Nanobody replacements at a helical surface of CheY

The binder covers a mostly helical patch of the chemotaxis response regulator CheY from Alteromonadaceae, where nonpolar side chains lie among acidic residues and a loop lysine. It is a nanobody that starts out touching this surface with all three CDR loops and a framework valine.

Target sequence: MDKLRPILVVDDVEAICTFICTVLQGNGYVHVDTAHDSAEVMSRVCRIDYQLILMDIKLPKVDGLELLSILHDEIPDAKIVMCSADTSEETVNLAYEIGAVGFLEKPVTPMSLLSLMERL

Starting nanobody: QVQLVESGGGSVQAGGSLRLSCAASGSIFLHRVVGWFRQAPGKEREGVAALETLDGSTYYADSVKGRFTVSLDNAKNTVYLQMNSLKPEDTALYYCAALSLRGTDWDPPKDYAYWGQGTQVTVSA

Predicted structure:
């Protein structure tokens, strides 16, 4: 991933957002934004062309897979990685079918996150 | 896939009322703005009313202000258009639509990414 292009981290738990941002910023990614619900995601993506969105499947009021579908349709240039504690083959396959380019098992570790960033 | 389904159209005499419904396949909060449009035969599609799902702000075309009301029922995941004091000139095919992520204005059709099939409203003199 380009260390100068913006990344969006989406999770309703602020401590998780802070952790992921700290790992990314500690590794040279200079522009990392957060969002805690779909309204904040929409506010962010209408103003900023993100290279990468790291998005929790479980979000307030909406399913993150439904949000993935809208984002894939409307901003196809953004790479989207889903985050979830549910790693069933069914859930992972559905995320990729909709348009995800990666999947992170929660809890996210610095190693799993940085390894993903190298593969993208 | 995002789907919007309108219902509630029909025939009514002038002065009457109808309520249109727009049901979304996913959460209505996936859509920042839900708008109502109409198209009469031989005319261009025009914005009628719209609602911002987050804060409930509403917008109306001048031709319908005071007569039409757009509202959201969170529990039913549905946006309504209440049409009162209907006139023959309100006769049209009515569409529900959702604003694109980059849409900036509530009333031009080009700013909307998802559309329902339409429901017919006919107002007799």
């Amino acid at each position: 991933m380009d260390k100068l292009r913006p990344i969006l981290v989406v999770d309703d738990v602020e401590a998780i957002c802070t952790f992921i941002c700290t790992v990314l910023q500690g590794n040279g990614y200079v522009h990392v934004d957060t969002a805690h619900d779909s309204a904040e995601v929409m506010s962010r993506v209408c103003r900023i062309d993100y290279q990468l969105i790291l998005m929790d499947i479980k979000l307030p009021k909406v399913d993150g897979l439904e949000l993935l579908s809208i984002l894939h349709d409307e901003i196809p240039d953004a790479k989207i990685v889903m985050c979830s504690a549910d790693t069933s083959e069914e859930t992972v396959n559905l995320a990729y079918e909709i348009g995800a380019v990666g999947f992170l098992e929660k809890p996210v570790t610095p190693m799993s996150l940085l390894s993903l960033m190298e593969r993208l | 896939q995002v789907q919007l389904v309108e219902s509630g159209g029909g025939s009514v005499q002038a002065g009457g009322s109808l309520r249109l419904s727009c049901a979304a396949s996913g959460s209505i909060f996936l859509h920042r703005v839900v708008g109502w449009f109409r198209q009469a035969p031989g005319k261009e599609r025009e914005g009628v009313a719209a609602l911002e799902t987050l804060d409930g702000s509403t917008y109306y075309a001048d031709s319908v202000k005071g007569r039409f009301t757009v509202s959201l029922d969170n529990a039913k995941n549905t946006v309504y258009l209440q049409m009162n004091s209907l006139k023959p000139e309100d006769t049209a095919l009515y569409y529900c639509a959702a604003l694109s992520l980059r849409g900036t204005d509530w009333d031009p059709p080009k700013d909307y990414a998802y559309w329902g099939q339409g429901t017919q409203v006919t107002v007799s003199a």

All structures and outcomes here are computed, and none has been checked by experiment. Residues are numbered sequentially along each chain, not by an antibody scheme. Each round makes one replacement in the working design, meaning the best nanobody so far, and is compared with that design.

Round 1. Y114H replaces a CDR3 tyrosine that lies against the target's Glu74 and hydrogen-bonds to it. The variant is predicted to bind worse, so Tyr114 stays. No reliable pose emerges for it, but the shorter histidine may be unable to supply both the hydrogen bond and the ring contact.

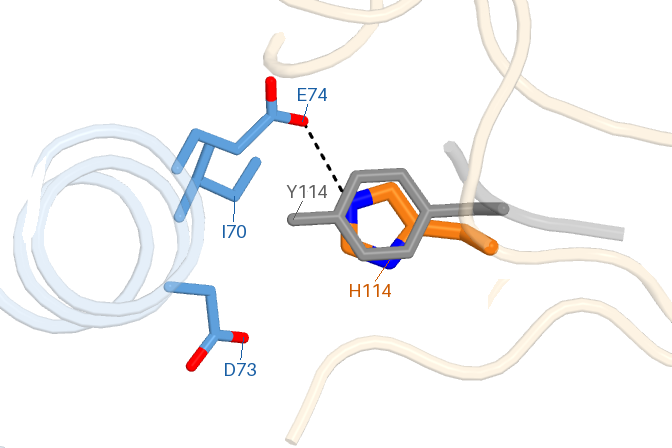
Y114H beside Ile70, Asp73 and Glu74, with the old side chain in gray, the new one in orange and these target residues in blue. Only one of the repeated predictions is pictured each time, with dashes for its possible hydrogen bonds; the text counts only contacts that most of the models share.

Round 2. S57T adds a methyl group to a CDR2 serine that has no lasting contact with the target. Predicted binding is about the same, and Ser57 is retained. Threonine makes no stable contact either, which probably explains the indifference.

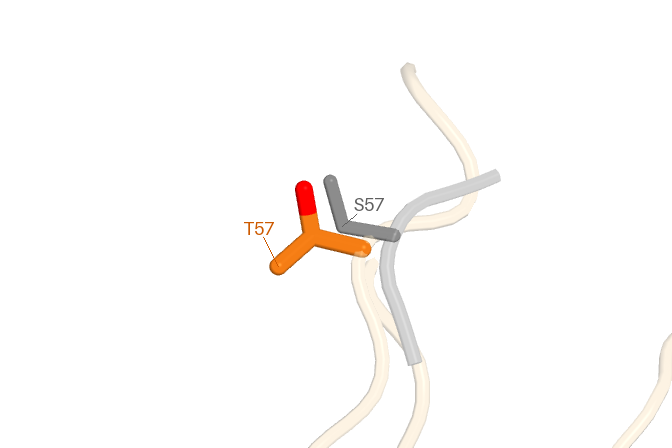
S57T, with no target residue near enough to be drawn.

Round 3. L54Y puts an aromatic ring in place of a CDR2 leucine that rests on the target's Ala39. This version is predicted to bind better and becomes the working design. Tyr54 keeps that contact and also reaches the target's Met42, so the gain plausibly comes from covering more nonpolar helix surface.

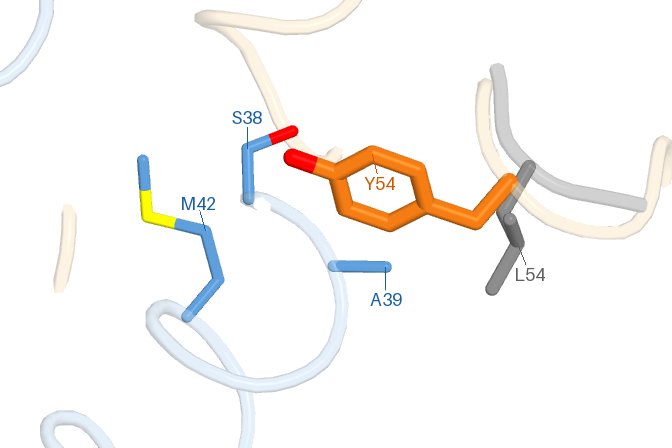
L54Y with the target's Ser38, Ala39 and Met42.

Round 4. L30F enlarges a CDR1 leucine nestled against the target's Val62, Glu66 and Leu67. The result is predicted to bind far worse and is dropped. The nanobody can no longer be placed with confidence, possibly because a rigid ring is too bulky for the space leucine fills.

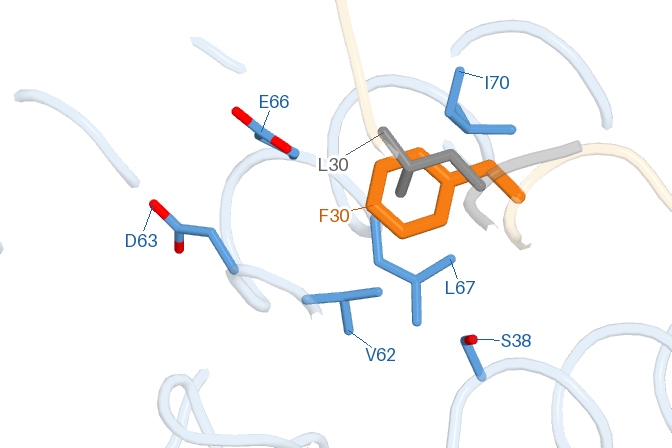
L30F among target residues including Val62, Glu66, Leu67 and Ile70.

Round 5. G26S gives a side chain to a CDR1 glycine that only grazes the target's Glu66. With serine the nanobody is predicted to bind worse, so Gly26 remains. The local contact is still marginal, but the pose moves. The binder's Ile28 now meets the target's Met42, Val62 and Glu66, while its Ser27 loses the target's Lys61 and Val62, and its Phe29 also leaves Lys61. Glycine may permit a loop shape that serine disfavors.

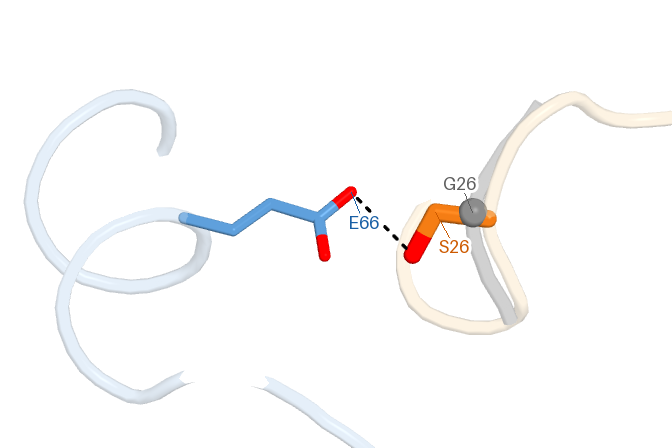
G26S near the target's Glu66, with the old binder superimposed on the new pose.

Round 6. S100T adds a branch to a CDR3 serine at the fringe of the target's Glu74. The nanobody is predicted to bind far worse, and serine is kept. Threonine touches that glutamate just as lightly, so the contacts do not explain the loss.

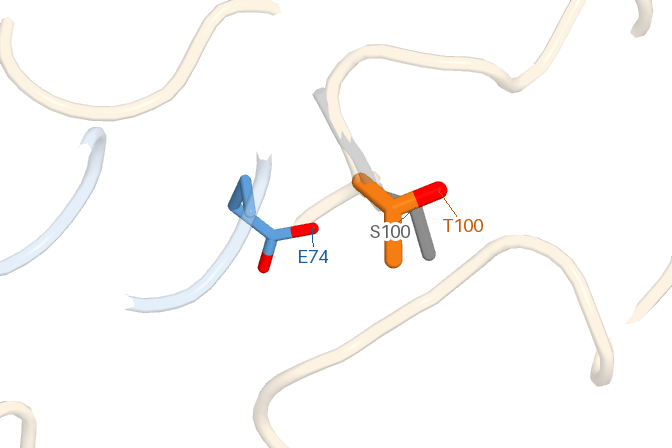
S100T next to the target's Glu74.

Round 7. L30I swaps in an isomer of the leucine that contacts the target's Val62, Glu66 and Leu67. It is predicted to bind far worse, leaving Leu30 in place. Isoleucine keeps the first two partners but trades Leu67 for the target's Ile70. Together with the phenylalanine result, this suggests that the site depends on leucine's shape as well as its nonpolar character.

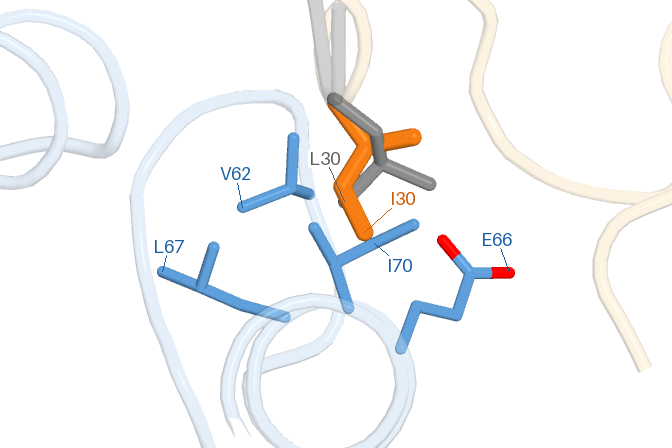
L30I with the target's Val62, Glu66, Leu67 and Ile70.

Round 8. S100N substitutes an amide for the serine that skims the target's Glu74. This design is predicted to bind worse and is set aside. Asn100 remains on the margin, although the binder's Arg102 gains contact with the target's Cys46. Since both larger residues lose ground, the loop may need a small side chain here.

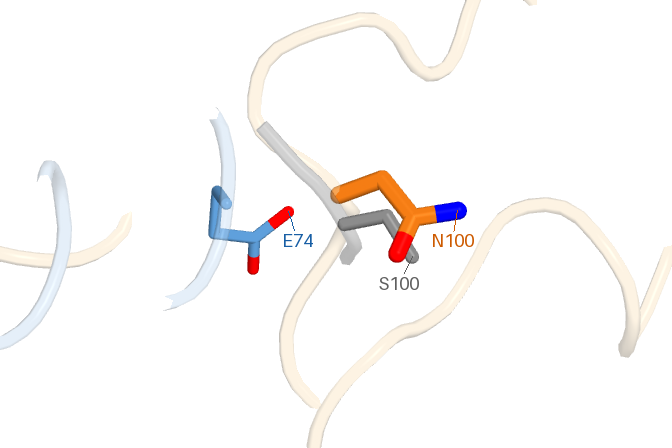
S100N alongside the target's Glu74.

Round 9. S27G removes a CDR1 side chain that hydrogen-bonds to the backbone of the target's Lys61 and touches the adjacent Val62. The glycine version is predicted to bind far worse, so Ser27 stays. There is no dependable pose to inspect, but losing the hydroxyl and loosening the backbone could both unseat CDR1.

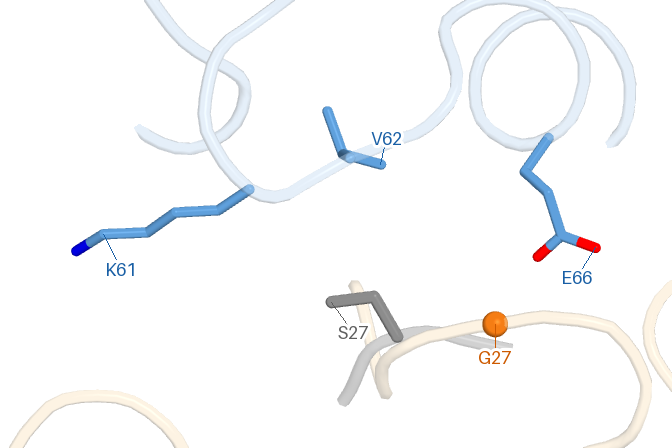
S27G near the target's Lys61, Val62 and Glu66.

Round 10. F29D puts an acid in place of the CDR1 ring that lies along the target's Lys61. The variant is predicted to bind worse and is not kept. Asp29 only brushes the target's Ser38, Lys61 and Val62, forming no salt bridge. The lysine seems more useful here as a packing surface than as a charge partner.

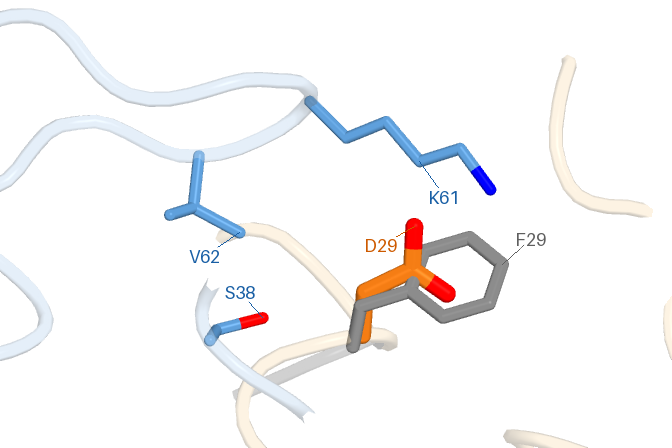
F29D with the target's Ser38, Lys61 and Val62.

Round 11. Y54M exchanges the tyrosine covering the target's Ala39 and Met42 for a flexible chain. With methionine the design is predicted to bind worse, and Tyr54 carries on. Like the original leucine, it reaches only Ala39, though the binder's Arg32 picks up Met42. A broad ring appears to suit this spot better than either nonaromatic chain.

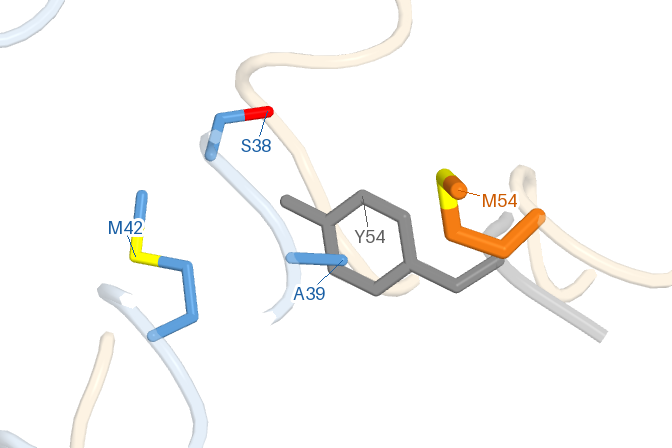
Y54M beside the target's Ser38, Ala39 and Met42.

Round 12. R102G strips away a CDR3 arginine that forms a salt bridge with the target's Asp49 and a hydrogen bond to the backbone of its Val45. The nanobody is predicted to bind worse, so Arg102 is retained. Glycine has no persistent contact, and the missing polar interactions are the likely cost.

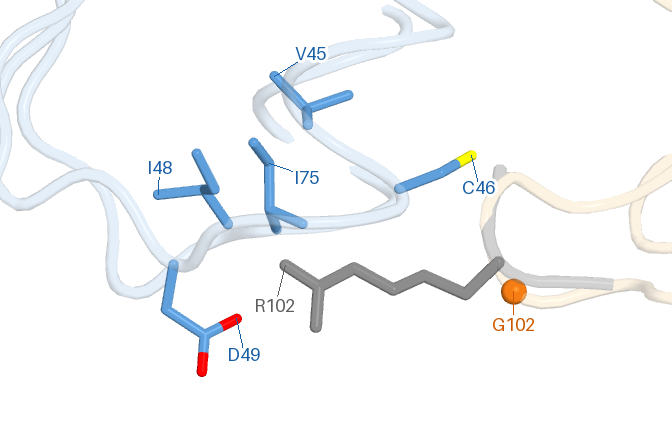
R102G with the target's Val45, Cys46, Ile48, Asp49 and Ile75.

Round 13. T53V turns a hydroxyl into a methyl at a CDR2 position with no stable target contact. The new design is predicted to bind better and takes over as the working design. Val53 also stays off the target, but the binder's Arg32 now rests on the target's Met42. The benefit is presumably indirect, perhaps through how CDR2 supports CDR1.

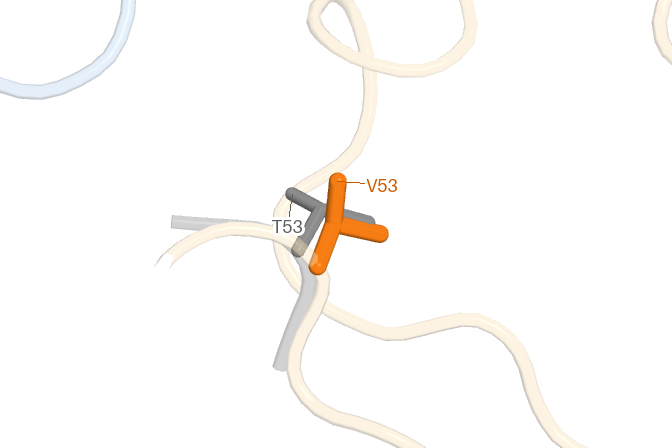
T53V, with no target residue within drawing range.

Round 14. F29Y adds a hydroxyl to the phenylalanine whose ring meets the target's Lys61 and whose backbone now hydrogen-bonds to the target's Ser38. Predicted binding is essentially unchanged, and the working design keeps Phe29. Tyrosine preserves both interactions, suggesting that the ring matters and the hydroxyl adds little.

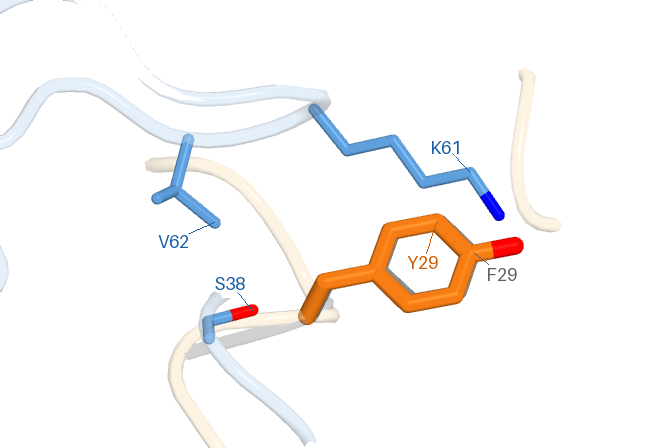
F29Y near the target's Ser38, Lys61 and Val62.

Round 15. L101I moves the branch point of a CDR3 leucine that contacts the target's Met42, Val45, Ile70, Leu71 and Glu74, and whose backbone hydrogen-bonds to that glutamate. The isoleucine version is predicted to bind better and is carried forward. Ile101 keeps all these interactions and adds the target's Cys46, while the binder's Tyr54 loses a hydrogen bond to the target's Ser38. A fuller fit between the helices probably outweighs that loss.

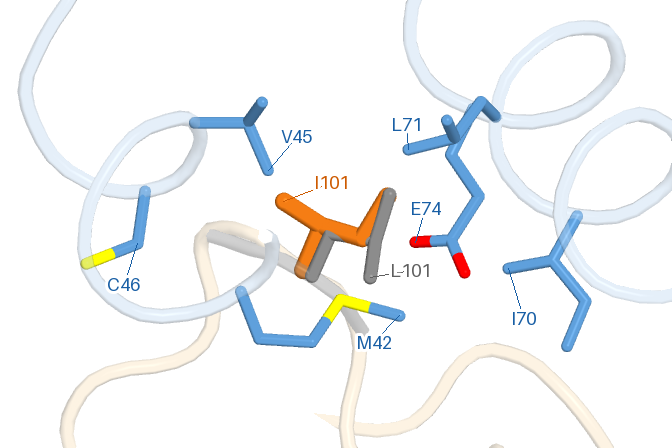
L101I among the target's Met42, Val45, Cys46, Ile70, Leu71 and Glu74.

The best design overall combines L54Y, T53V and L101I. It is predicted to bind far better than the starting nanobody, and its interface is modelled with confidence.

Final nanobody: QVQLVESGGGSVQAGGSLRLSCAASGSIFLHRVVGWFRQAPGKEREGVAALEVYDGSTYYADSVKGRFTVSLDNAKNTVYLQMNSLKPEDTALYYCAALSIRGTDWDPPKDYAYWGQGTQVTVSA

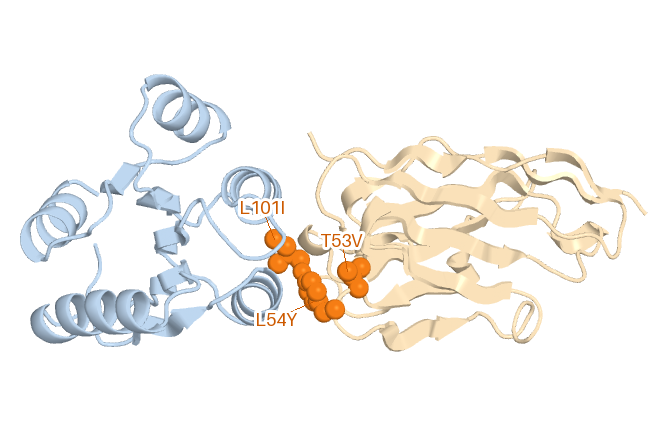
The final complex, with the target pale blue, the binder pale orange and the side chains that differ from the start as orange spheres.

Against this target, the predictions favor nonpolar side chains matched closely to their sites. Binder position 101 prefers isoleucine to leucine between the helices bearing the target's Met42 and Ile70, whereas position 30 strongly prefers leucine to isoleucine or phenylalanine. Aromatic rings do best at two other binder positions: tyrosine at 54, over the target's Ala39, and phenylalanine or tyrosine at 29, against its Lys61. Valine is favored at binder position 53 without making a steady contact of its own.

The predictions also favor keeping the binder's polar anchors: Ser27 to the backbone of the target's Lys61, Arg102 to its Asp49, and Tyr114 to its Glu74. The changes to avoid in the binder are shortening those anchors, reshaping Leu30, placing aspartate at 29, and enlarging Gly26 or Ser100, which matter to predicted binding even though they hardly reach the target.